# Reshaping a nanobody's interface with holo-[acyl-carrier-protein] synthase

The target is holo-[acyl-carrier-protein] synthase from Lactobacillales, and the binder is a 125-residue nanobody. Every structure and outcome described here is computed, and none has been measured.

Target sequence: MILGHGVDVQSITAVAKVVERQARFPATILTTAEMALYDRKRGKHQNEFLTGRFSAKEAFSKAIGTGMSQGLGWHDLEIVTGESGEPVFVKYPNQEEIRVHVSISHSADTVFTSVILEREDER

Starting nanobody: QVQLVESGGGSVQAGGSLRLSCAASGNTDSILAMGWFRQGPGKEREGVASIRLINDRTYYTDSVKGRFTISQDNAKNTIYLQMNSLKPEDTAMYFCAGADDLSMFPLKPSKMDYWGRGTQVTVSS

Backbone model:
Amino acid sequence: MILGHGVDVQSITAVAKVVERQARFPATILTTAEMALYDRKRGKHQNEFLTGRFSAKEAFSKAIGTGMSQGLGWHDLEIVTGESGEPVFVKYPNQEEIRVHVSISHSADTVFTSVILEREDER
Amino acid sequence: QVQLVESGGGSVQAGGSLRLSCAASGNTDSILAMGWFRQGPGKEREGVASIRLINDRTYYTDSVKGRFTISQDNAKNTIYLQMNSLKPEDTAMYFCAGADDLSMFPLKPSKMDYWGRGTQVTVSS
């Protein structure tokens, strides 16, 4: 059963400008583990990574809804790179009840993200 | 030193409209979100609407969805709240607020770093 669906579209340039004004912005969004991956990237790849994670967490907050998201913080969500290079949520609320699917795409200056929340099948 | 100055409050009959403005001045480059909060008689301050300055994403409390619209003018460092179809329960002191950090749900007063002095909105039945 699909419990929620959220999408987000975000400019990479807009996020890069925020980082220029506030050096702490990446740490506000990214967990310690995500920051380690971010710090290994250079130039435009850093901006793409940060924009992708920011946008995916925005899409998650839309999918879960305002009632559930009121206590949610940026560091309550964590996304890693899976074996095939795909983004995978590994930290999020209600993991016993919810499975999270995420897709992140980009073209030129735009990142698009989609998050689907599915009821976890108990087995 | 950030200052937030609200304007546009006043009295209106139910069903009427008002437009609030909030001008930000001082060291505003650090502000990532702004919003409107309100406090009615005997009630706690609550979030009404907020906007992320980076991408114009807006958030509304359920009781104002479809009636209120938040917007920004980046050239003037100003946000607005267009309030339509006003009800007596909208009567409150309305405060402008700003935040240097983004929260995922930016309608909590405890997450705001800067506050205006407020402007009164009174809606008579």

Residues are numbered sequentially along each chain, without an antibody numbering scheme.

The starting design engages the target with all three CDR loops. In CDR1, L32 rests on target V18, Q22 and F25. In CDR2, I54 covers the helical residues A14, V15 and V18, while R52, R57 and Y59 converge on target E58. CDR3 sets L102 against target F25 and F54, and M104 among target K57, S61, L72, G73, W74 and L77. Both chains have a residue 54, so the target's is always called target F54.

Each candidate is built on, and compared with, the best design so far, called the template.

## The target's R21, R24 and the patch around V18

The first candidate combines I31->V in CDR1 with D101->Y in CDR3, and it ranks far worse. I31 only grazes target R21, whereas D101 forms a salt bridge with target R24 that tyrosine cannot make. The lost charge is a plausible cause, but the candidate has no reliable pose and neither substitution is tested alone.

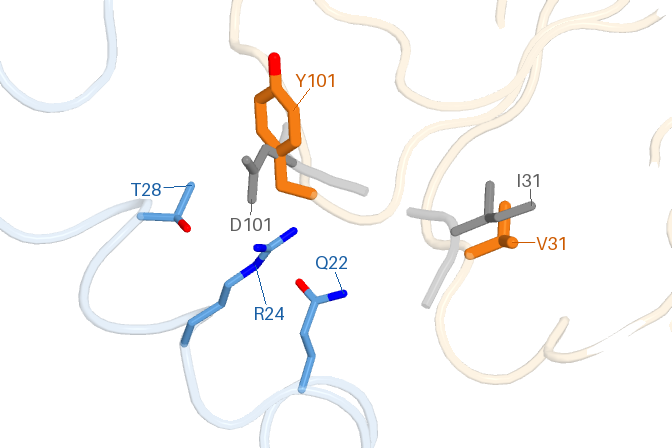
D101->Y and I31->V near target Q22, R24 and T28, with old side chains in gray, new ones in orange and target residues in blue. The close-ups each come from a single predicted structure, whose polar contacts are dashed; a bond that most other predictions lack is treated as absent in the text.

With I54->V in CDR2, predicted affinity is much lower. Isoleucine packs against target A14, V15 and V18, and with valine the complex can no longer be modelled with confidence. Since valine is just one carbon smaller, this nonpolar patch appears sensitive to how well it is filled.

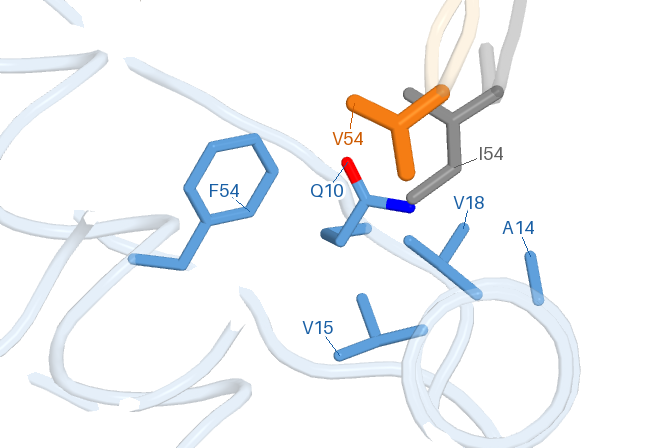
I54->V beside target A14, V15, V18 and F54.

## CDR3 and the acidic site beside CDR2

Pairing D100->E with F105->M in CDR3 is predicted to improve binding. E100 keeps the backbone hydrogen bond to target Q22 and adds a salt bridge to R24, probably through its longer reach. M105 lies against target G71, where phenylalanine lay on T66 and S69. CDR1 gives up backbone hydrogen bonds to target R21 and Q22. The gain belongs to the pair, and this candidate becomes the template.

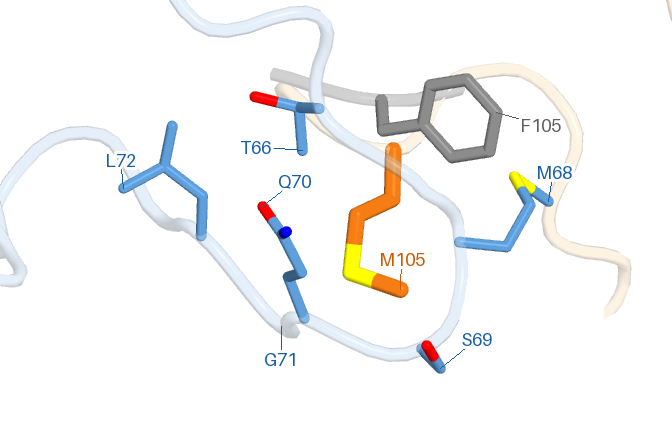
F105->M alongside target T66, S69, Q70 and G71.

Computed binding goes down sharply with R57->H in CDR2 and E100->W in CDR3. H57 packs on and hydrogen-bonds to target D8, but lacks arginine's salt bridge to E58. W100 lies against target R24 without balancing its charge. Two ion pairs vanish together, so the loss cannot be assigned to either.

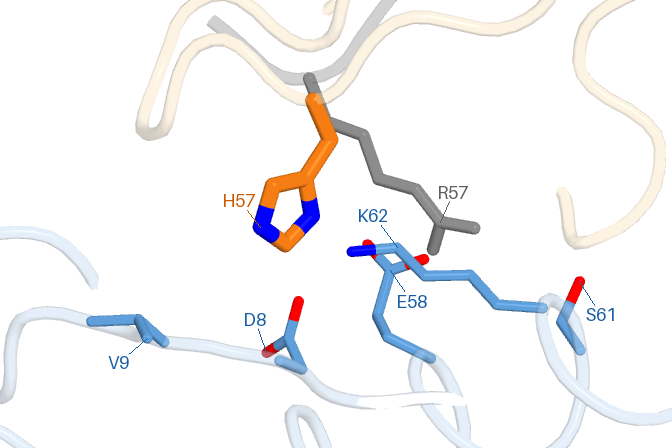
R57->H near target D8, E58, S61 and K62.

L102->K, alone in CDR3, ranks much worse. Leucine nestles among target F25, F54 and W74 and makes a backbone hydrogen bond to W74, which lysine merely brushes. A charged tip is costly to bury, so this aromatic pocket probably needs a nonpolar occupant.

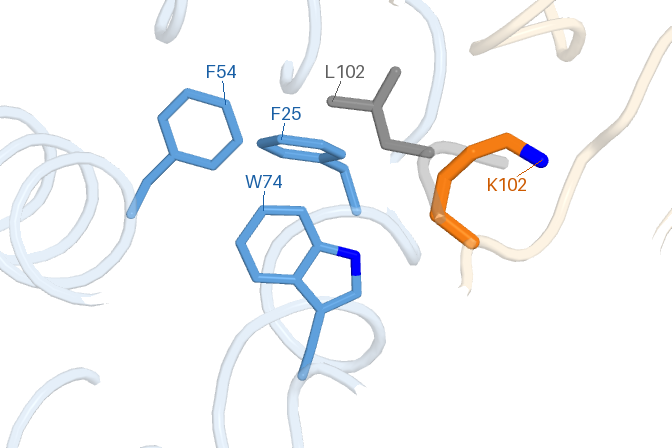
L102->K at target F25, F54 and W74.

## CDR2 and CDR3 on the target's helices and loop

The next candidate carries I54->T in CDR2 and M104->V in CDR3, and its predicted affinity is far lower. No dependable pose emerges. Threonine brings a small, polar side chain to the V18 patch, and valine lacks the length with which methionine reaches target K57, W74 and L77. Shrinking position 54 is already costly alone, so the share due to V104 is unknown.

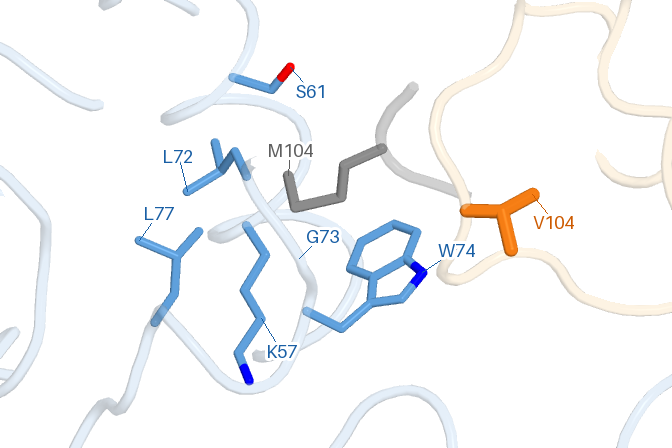
M104->V, laid onto the template's pose, among target K57, S61, L72, G73, W74 and L77.

Together, N55->T in CDR2 and L107->F in CDR3 are predicted to impair binding severely. N55 hydrogen-bonds to target Q10, while L107 has no lasting contact with the target. Threonine might miss that bond, or phenylalanine might disturb the shape of CDR3, but without a trustworthy pose both remain guesses.

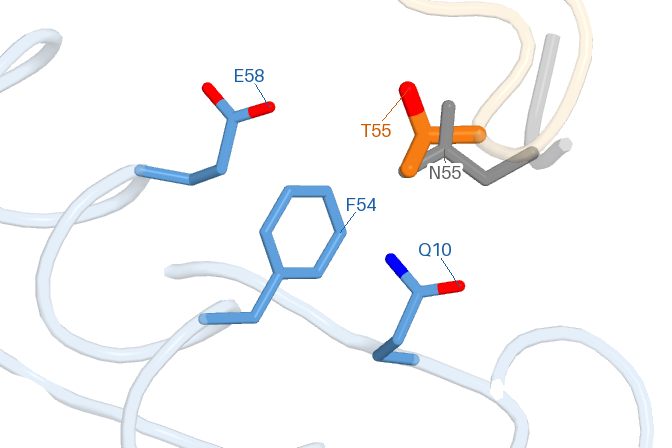
N55->T near target Q10, F54 and E58.

With I54->F, computed binding goes up. The ring keeps target A14 and V18, leaves V15 and reaches target F54, suggesting that a large aromatic side chain suits this patch. Nearby, binder R57 gains a salt bridge to target D8 and a hydrogen bond to the V9 backbone, while R52 stops packing on E58. This is the new template.

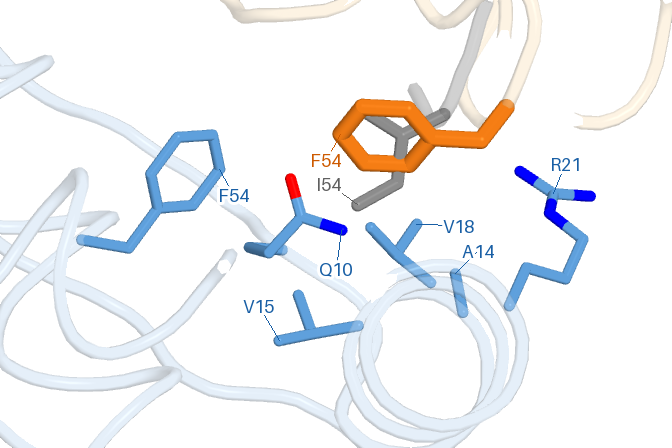
I54->F among target A14, V15, V18 and F54.

A candidate with R52->V in CDR2 and M105->N in CDR3 ranks better. V52 makes no steady contact, so R52's salt bridge to target E58 disappears, and binder R57 takes up that pairing. N105 only skims target T66, S69 and Q70, where methionine packed on Q70 and G71. Relief of crowding between two arginines might help, but the contacts do not clearly explain the gain. Both substitutions enter the template.

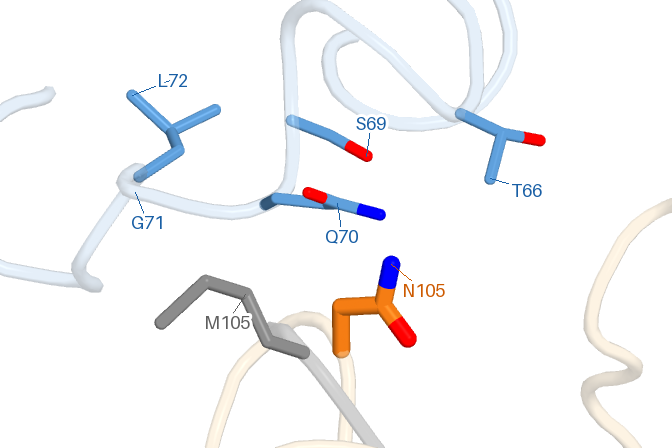
M105->N beside target T66, S69, Q70 and G71.

## The target's Q10 and E58

Predicted affinity is much lower when CDR2 receives N55->E and Y59->R. E55 still hydrogen-bonds to target Q10, and R59 replaces tyrosine's hydrogen bond to E58 with a salt bridge. These contacts look favorable and do not account for the result. One possibility is that the new charges are poorly placed, since binder R57 already pairs with both D8 and E58 of the target.

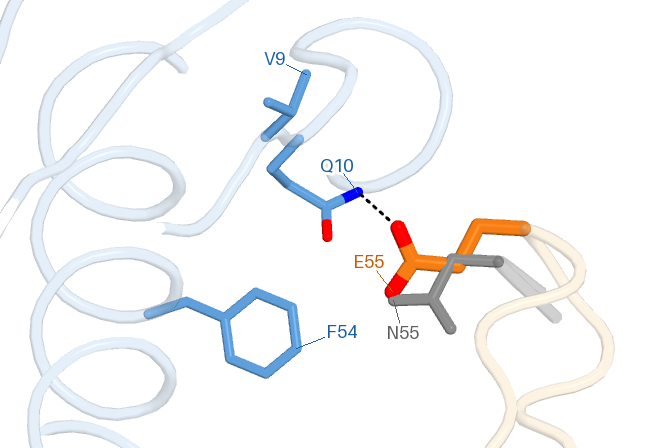
N55->E near target V9, Q10 and F54.

## The target's V18, F25 and F54

Restoring isoleucine with F54->I is predicted to impair binding greatly. Both side chains touch target V18 and F54, so the difference presumably lies in the fit, with a flat ring covering the surface better than a branched chain.

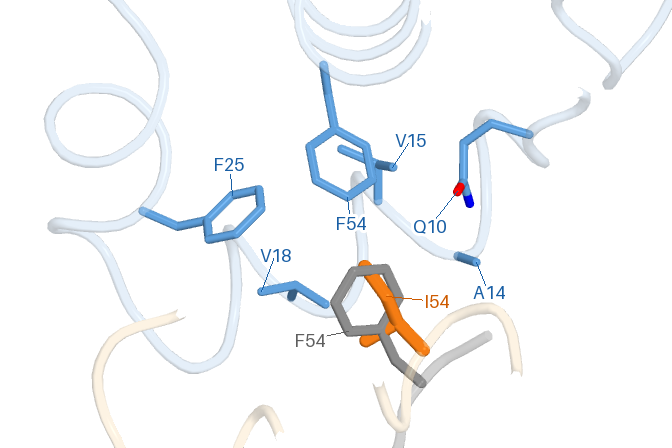
F54->I among target V15, V18, F25 and F54.

L32->F in CDR1, combined with F54->L, ranks far worse. In the template, both binder residues rest on target V18, with L32 also on F25. Exchanging their side chains leaves no credible pose, which suggests that the placement of bulk matters, although the two effects cannot be separated.

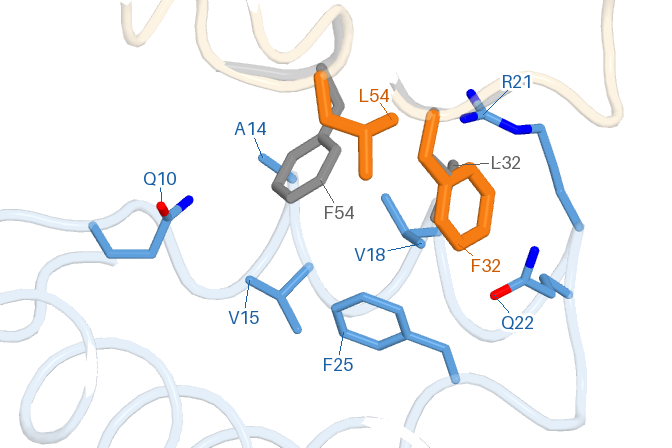
F54->L and L32->F, laid onto the template's pose, near target V18, Q22 and F25.

For L32->H with F54->Y, computed binding goes down steeply. H32 keeps target F25 and hydrogen-bonds to Q22 but leaves V18. Y54 holds target V18 and F54, adds V15 and hydrogen-bonds to Q10. Binder E100 loses its backbone bond to target Q22 as CDR1 gains backbone bonds there. The new bonds may not repay the cost of bringing polar groups onto a greasy surface, though either substitution could be responsible.

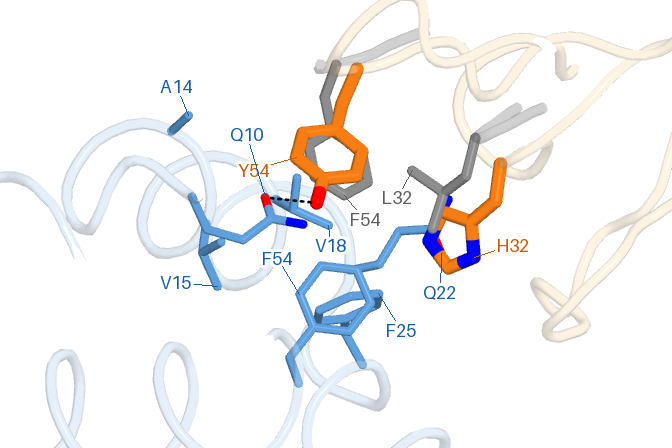
F54->Y and L32->H near target Q10, V18, Q22, F25 and F54.

The single substitution F54->M ranks worse. Methionine retains target V18 and F54 and also reaches V15 and F25, so touching more residues does not guarantee a better prediction. Its flexible chain may fill the space while paying more than a rigid ring to be held still.

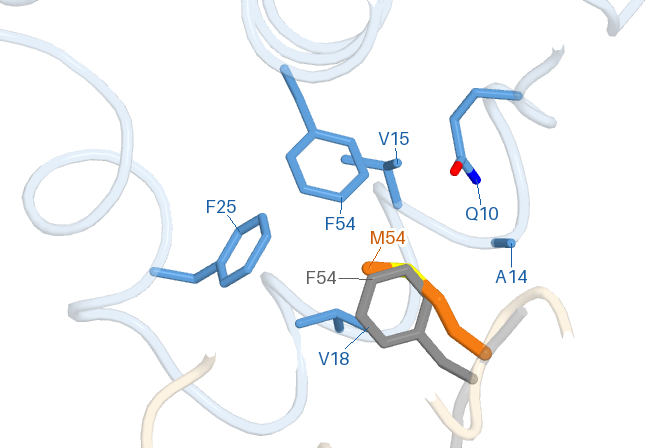
F54->M among target V15, V18, F25 and F54.

## The target's strand from D8 to Q10

With R57->T in CDR2, predicted affinity is about the same. Arginine forms salt bridges with target D8 and E58 and hydrogen-bonds to Q10 and the V9 backbone, whereas threonine hardly reaches Q10. Meanwhile, binder M104 gains packing on target S61, and N105 engages T66 and S69. Those gains, and the end of arginine's repulsion with target K62, may offset the lost bonds. The template stays as it is.

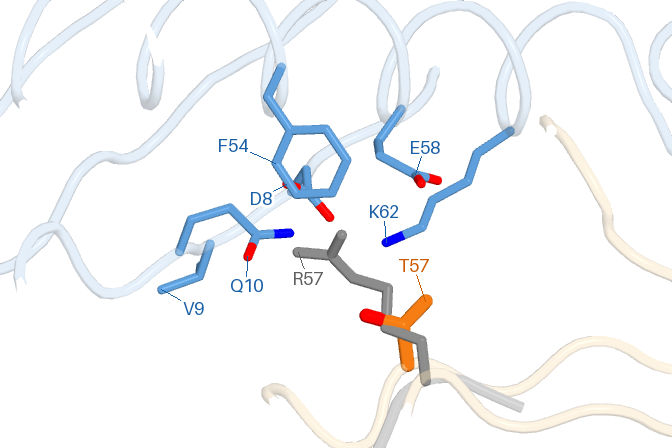
R57->T near target D8, V9, Q10, E58 and K62.

## What the target wants from a binder

The best design overall carries R52->V, I54->F, D100->E and F105->N, the last by way of methionine. It ranks far better than the starting nanobody, and its interface is predicted with confidence.

Final nanobody: QVQLVESGGGSVQAGGSLRLSCAASGNTDSILAMGWFRQGPGKEREGVASIVLFNDRTYYTDSVKGRFTISQDNAKNTIYLQMNSLKPEDTAMYFCAGAEDLSMNPLKPSKMDYWGRGTQVTVSS

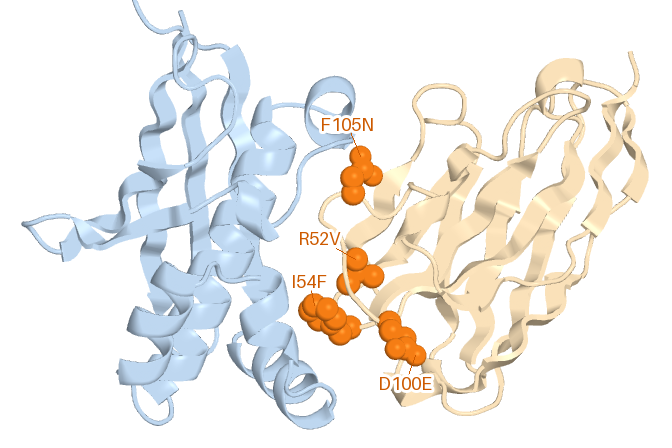
The whole final complex, with the target in pale blue, the binder in pale orange and side chains that differ from the start as orange spheres.

The predictions favor nonpolar anchors of the right shape. The clearest cases are phenylalanine at binder position 54, against target V18 and F54, and leucine at 102, against target F54 and W74. L32 on target V18 and F25, and the long M104 reaching target K57, W74 and L77, also look worth keeping, though they are only changed in pairs.

Around these anchors, the favored design offers acidic side chains at 100 and 101 to target R24, and neutral hydrogen-bonding ones at 55 and 59 to target Q10 and E58. This evidence also comes from paired substitutions. Positions 52 and 105 can do with little direct contact, and 57 accepts threonine despite arginine's many bonds.

The predictions argue against smaller or more flexible side chains at 54 and against lysine in the aromatic pocket at 102. They also warn against assuming that an added hydrogen bond or salt bridge makes a better design.